# Design review of a minibinder against a Vibrionaceae globin

The target was a globin domain-containing protein from Vibrionaceae.

Target sequence: MDHHEVFNDSYLRCNENPEFFTLFYQIFWESSDHFREMFADTDMNHQIQMLRASLHILMLASVSTDAKELVKRFGVRHGTTGYGVKPEDLDIWFECMLQTVSICDRNWTPEVELAWRQCFAKGIEVMKAHCSGYLPLVD

Starting binder: SEEERKRKEKRIDELIEEVVEAFLEFRRRMAASGEAEAEAEALSDEDAREAVGQAVKEKLKGGMEPKDVIEILEAMIEFIESQ

The predicted pose of the binder on its target:
Amino acid sequence: MDHHEVFNDSYLRCNENPEFFTLFYQIFWESSDHFREMFADTDMNHQIQMLRASLHILMLASVSTDAKELVKRFGVRHGTTGYGVKPEDLDIWFECMLQTVSICDRNWTPEVELAWRQCFAKGIEVMKAHCSGYLPLVD
Amino acid sequence: SEEERKRKEKRIDELIEEVVEAFLEFRRRMAASGEAEAEAEALSDEDAREAVGQAVKEKLKGGMEPKDVIEILEAMIEFIESQ
């Protein structure tokens, strides 16, 4: 089965739970007090809406140059020159998403996990490359 | 109803165009700041529309309701405009 189809089915099943994104943030905040503190003054309803949008942008980055450029800018904004997010924090972020999927997807299988990884691999790779704080030197 | 479904499908088509326009405005901001990549500067509107349109088709084929696709597209536009 195409990994996009496996992902889409899983995403729909997860979203049957209205608390899916709330649970994600709970898991993410539990992984580090630093993450919790980053969101202390955040409107979480707006943040959940932005998270939902960003997932679709990250997936679109596999096939859209516009989405890739947007993900690059988002990475810079959140990186060491911005909010201080490191590449390893993005790995933790995505693993927290996968943990949330494993809880919320009533038909979870290792194939589901693989499909999520495959759909987001390119977008996450692009974002990590641009949040590291490394500035390419001339030449 | 069939009429309501047709109205949502037309709205989806309109939102796809709005996403493309939001990306075009993003390209203009990136060009103005000097951050644009050469590949991004060469992107045509038709290529952009095809990518978004195909993603929408996959969501609808996978069983997502038109109202949920509309919400996703609206959220994407807001996200793009905020960057």

All structures and binding outcomes here were predicted by computation, not measured.

1. The first step paired A40→W with I80→L. The binder's A40 had rested against target E69, and its I80 against target I57 and L70. The variant ranked far worse than the start, which remained the current lead. It could not be placed reliably on the target, so crowding by tryptophan and a poor fit of leucine both remained possible.

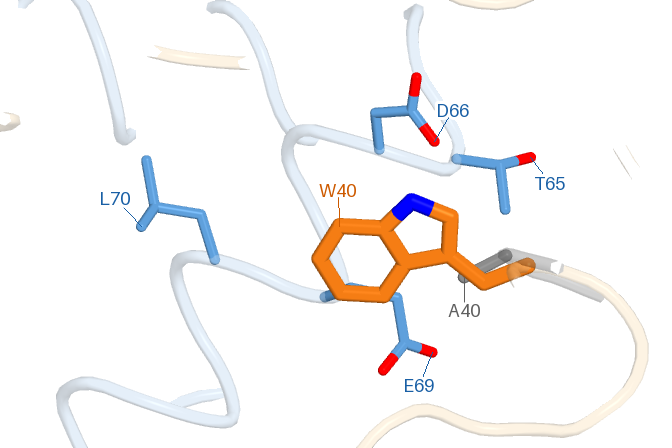
A40→W near target T65, D66, E69 and L70, with the old side chain gray, the new one orange and target residues blue. Each close-up shows one of several predicted models, with close polar atoms joined by dashes; only those that persist from model to model count as bonds in the text.

2. Next came E37→L and I80→N. Loop residue E37 had formed a salt bridge with target K72 while lying against the like-charged E69, and I80 had touched target I57 and L70. This was a far poorer predicted binder, with no dependable pose. A polar amide on a hydrophobic patch may have been costly, as may the lost salt bridge.

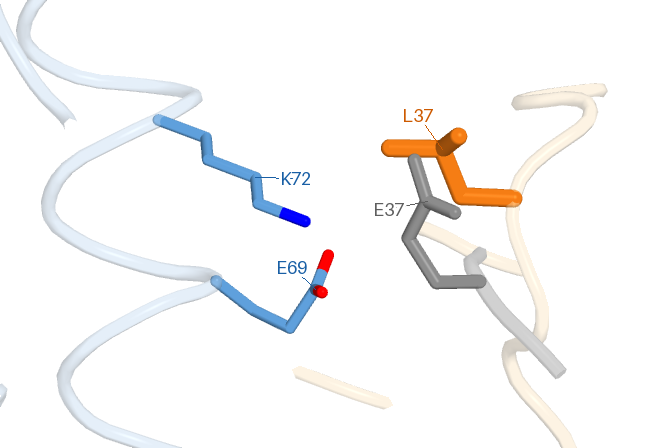
E37→L, overlaid on the earlier pose, beside target E69 and K72.

3. A55→R changed a helix 2 residue that had only grazed target L60. The design was predicted to bind far worse, and its placement became uncertain. A long, charged side chain probably could not be accommodated beside that leucine.

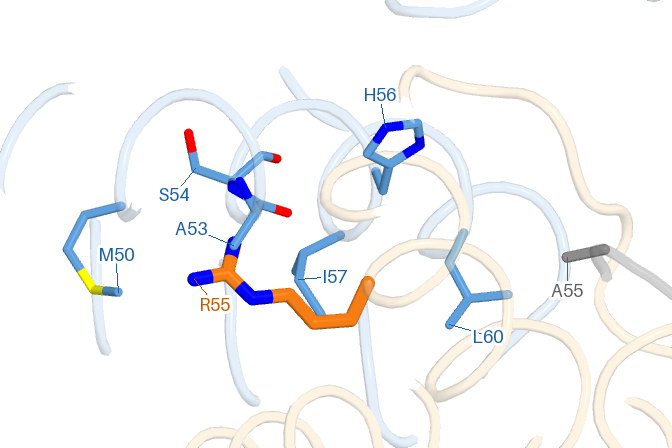
A55→R, overlaid on the earlier pose, with target H56, I57 and L60.

4. This step combined M30→Q in helix 1 with M76→I in helix 3. M30 had leaned on target R73, and M76 on target H56 and I57. The variant ranked about the same and was not kept. Q30 hydrogen-bonded to R73 and I76 retained both partners, while binder E78 lost target M50 and binder I80 lost target I57. Gains and losses may have balanced.

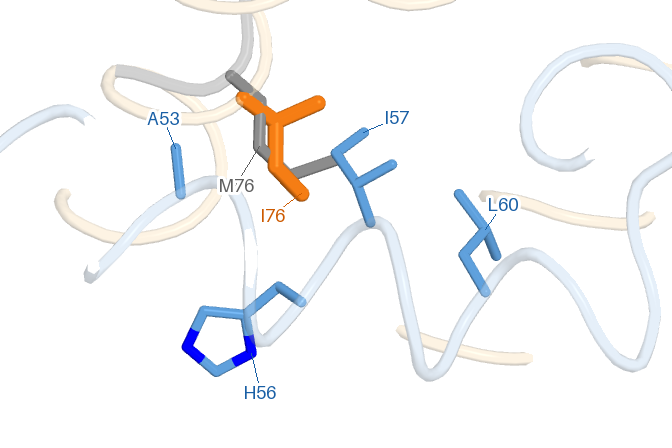
M76→I among target A53, H56, I57 and L60.

5. F23→K replaced a helix 1 ring that had nestled against target L60, D66 and A67. The result was far inferior by the score, and no trustworthy complex emerged. Although lysine could in principle pair with D66, the site seemed to need the ring's hydrophobic surface more.

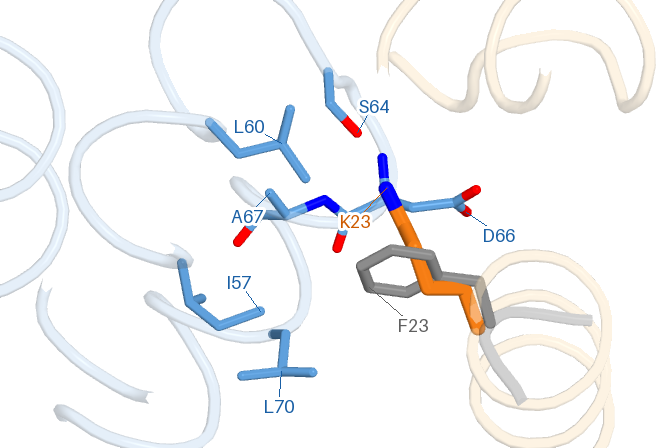
F23→K, overlaid on the earlier pose, near target L60, D66 and A67.

6. R27→Y exchanged the helix 1 arginine that had formed a salt bridge with target D66. Predicted binding was essentially unchanged, and the current lead stayed. In a shifted pose, Y27 lay against target L70 and R73 and hydrogen-bonded to the backbone of E69 and L70. Binder F23 and F26 gave up some partners and reached target F74, so the new contacts probably just compensated for the old.

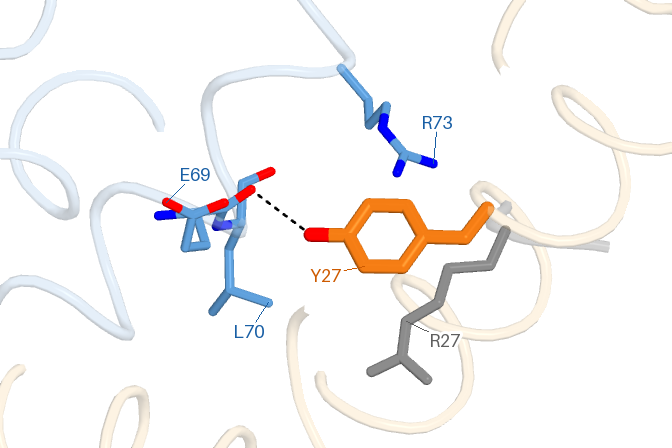
R27→Y by target E69, L70 and R73, with the old binder overlaid on the new pose.

7. D47→E and S82→V were made together. D47 in helix 2 had no lasting contact with the target, and S82 in helix 3 only brushed target R77. The design ranked better and became the current lead. Neither new residue added a contact. Elsewhere, binder K59 traded its hydrogen bond to target H56 for packing against L60 and V63, binder K61 reached target N8, and binder L43 left target T65 and D66. The benefit may have been indirect and could not be assigned to either change.

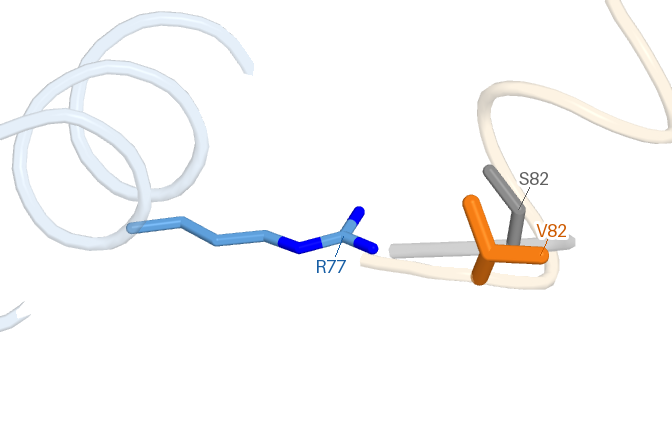
S82→V next to target R77.

8. F26→L altered a helix 1 residue that had spanned target E69, L70 and R73. This made a poorer predicted binder. L26 held only L70, which binder I80 no longer touched. Leucine was apparently too small to cover the surface that the flat ring had reached.

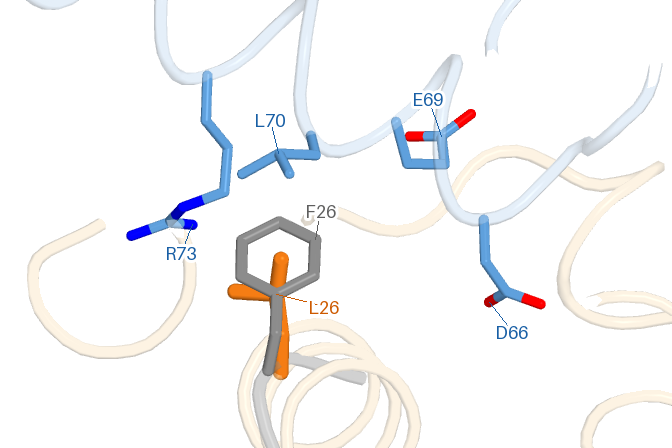
F26→L facing target D66, E69, L70 and R73.

9. Helix 3 received E71→A and F79→V. E71 had formed a salt bridge with target R52, and F79 had sat among target A53, S54, I57, L70 and F74. The pair ranked worse. A71 made no stable contact, and V79 kept only I57 and F74. Reduced hydrophobic packing was a plausible cause, though its effect could not be separated from that of the lost salt bridge.

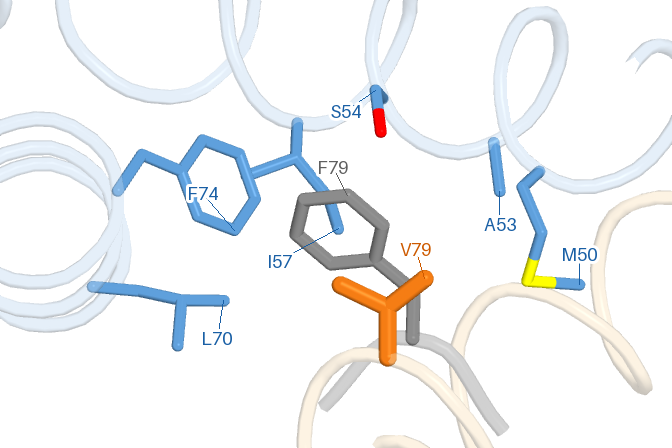
F79→V amid target M50, A53, S54, I57, L70 and F74.

10. M76→L changed a methionine that touched target A53 and H56 in the current lead. The variant was inferior by the score. L76 contacted H56 and I57, while binder K59 lost target L60 and V63 and binder F23 lost target L70. Since isoleucine had been tolerated alongside M30→Q, side-chain shape may have mattered beyond hydrophobicity, but the local contacts did not explain the difference.

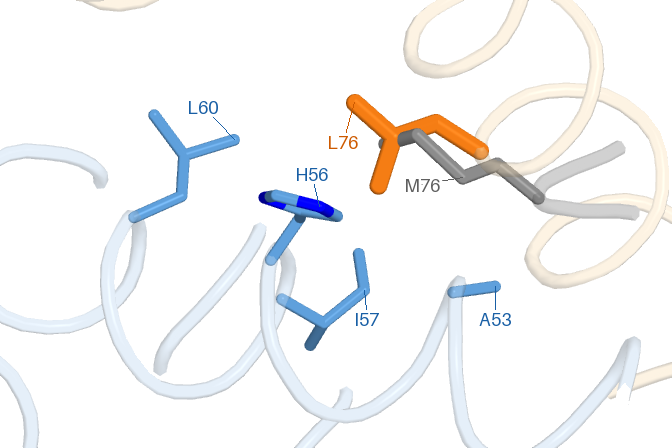
M76→L with target A53, H56, I57 and L60.

11. F26→Y added a hydroxyl to the ring that lay across target E69, L70 and R73. It was predicted to bind far worse. Y26 kept L70 and R73 but, like leucine, lost E69, and binder K59 and K61 lost packing too. The site may have required a full ring without a polar tip, although the contacts hardly accounted for so large a drop.

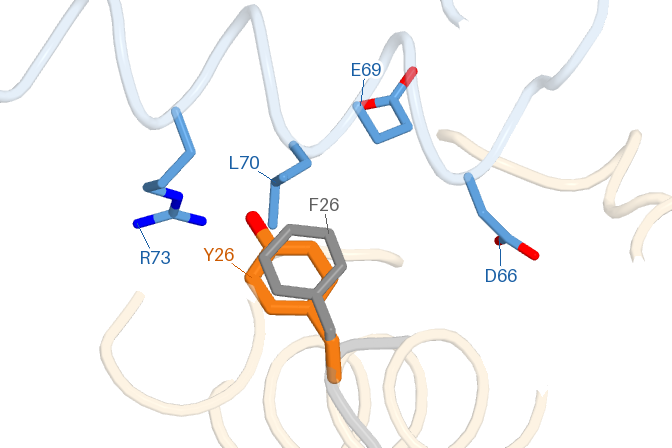
F26→Y alongside target D66, E69, L70 and R73.

12. S44→L replaced a helix 2 serine that had no persistent target contact. The result was a better predicted binder and became the current lead, retaining E47 and V82. L44 settled against target T65 as the pose shifted. Binder E47 engaged target S64 and the T65 backbone, and binder R27 added packing against target D66. This closer fit apparently outweighed lost contacts with target L60 and a broken salt bridge between binder E35 and target R73.

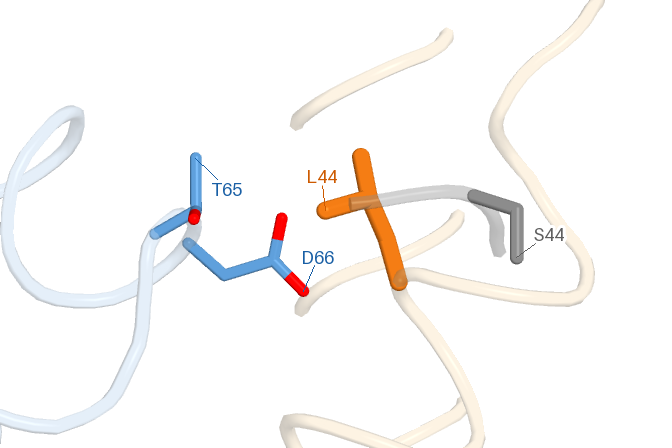
S44→L near target T65 and D66, with the old binder overlaid on the new pose.

13. A55→R was tried on the new lead, where the alanine lightly contacted target L60. It ranked far worse and yielded no reliable binding arrangement. Together with step 3, this suggested that arginine's bulk or charge suited neither pose.

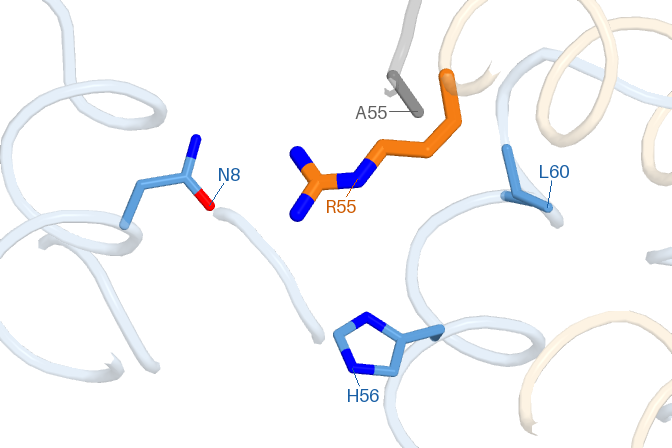
A55→R, overlaid on the earlier pose, near target N8, H56 and L60.

14. I72→V shortened a helix 3 side chain that rested on target H56. The design was about level by the score and was not carried forward. V72 still touched H56, suggesting that the extra carbon was dispensable. Binder E71 also regained its salt bridge with target R52, while binder M76 lost target I57.

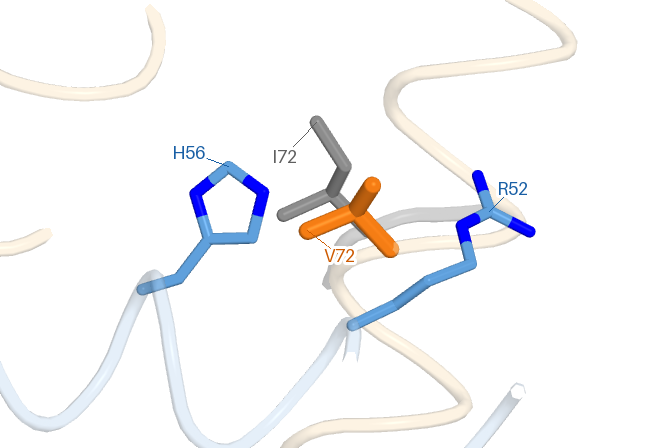
I72→V beside target R52 and H56.

15. Q83→E changed the binder's C-terminal residue, which had touched target L70 and made a backbone hydrogen bond to target R77. The variant was a far poorer predicted binder. Yet E83 kept L70, added target F74 and formed a salt bridge with R77, so the contacts did not explain the result. One possibility was the cost of stripping water from a carboxylate beside hydrophobic residues.

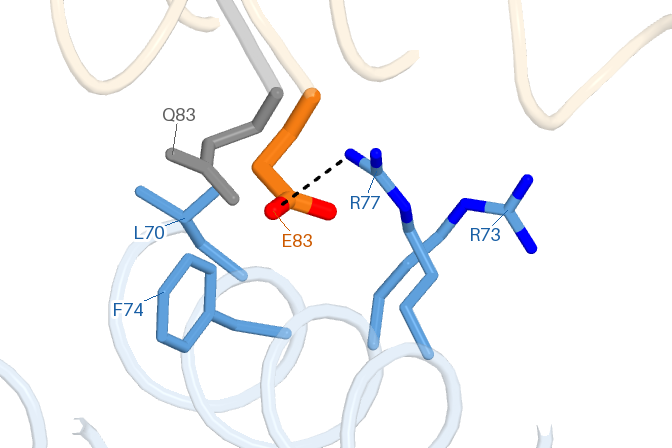
Q83→E with target L70, R73, F74 and R77.

16. M76→E was combined with E78→S. M76 had lain against target H56 and I57, while E78 had hydrogen-bonded to target H46 and touched M50. The design ranked far worse and could not be positioned with confidence. Burying a charge at position 76 was a likely penalty, but shortening residue 78 could also have contributed.

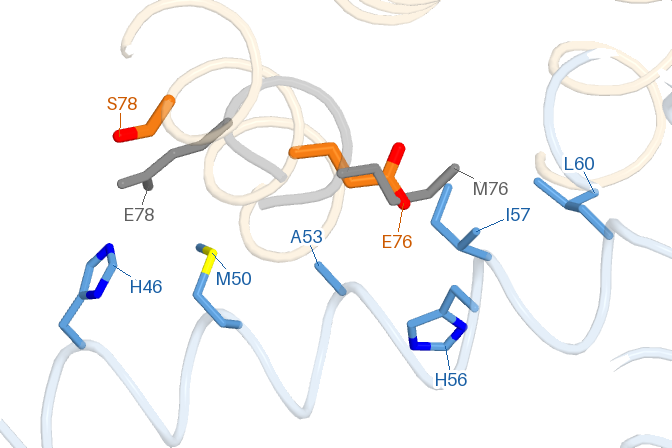
M76→E and E78→S, overlaid on the earlier pose, near target H46, M50, H56 and I57.

The best design came from step 12 and carried S44→L, D47→E and S82→V. It ranked far better than the start, and its interface was predicted with confidence.

Final binder: SEEERKRKEKRIDELIEEVVEAFLEFRRRMAASGEAEAEAEALLDEEAREAVGQAVKEKLKGGMEPKDVIEILEAMIEFIEVQ

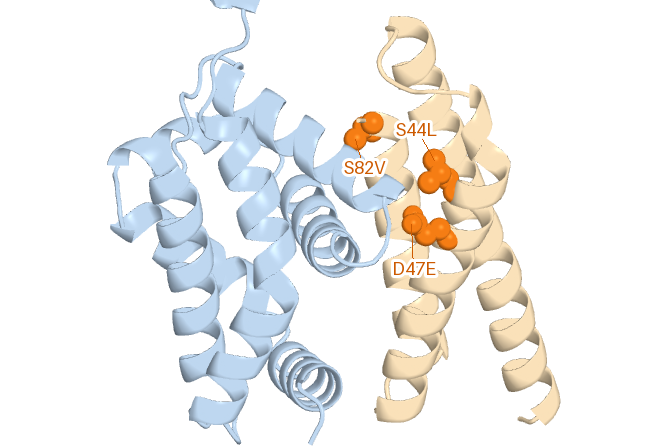
The whole final complex, with the target pale blue, the binder pale orange and the side chains that differ from the start as orange spheres.

The predictions favored a hydrophobic binder face along the target's helices. On binder helix 3, F79 covered target M50, A53, S54, I57 and F74, I80 met target I57 and L70, and M76 met target H56 and I57. Methionine was preferred to leucine at 76, whereas either isoleucine or valine served at 72. On helix 1, phenylalanine was favored both at 23, against target D66 and A67, and at 26, against target E69, L70 and R73.

Around that core, the favored design placed L44 against target T65 and E47 against target S64 and T65. Its polar contacts included binder R27 with target D66, binder K59 with target H56, and binder E78 with target H46, although tyrosine was tolerated at 27.

The predictions disfavored lysine at binder position 23, leucine or tyrosine at 26, arginine at 55, and glutamate at 83 despite its salt bridge. Paired changes also argued, less firmly, against shrinking F79 or putting polar side chains at 76 or 80. The gains came from leaving the core intact and changing positions that had made little or no contact with the target.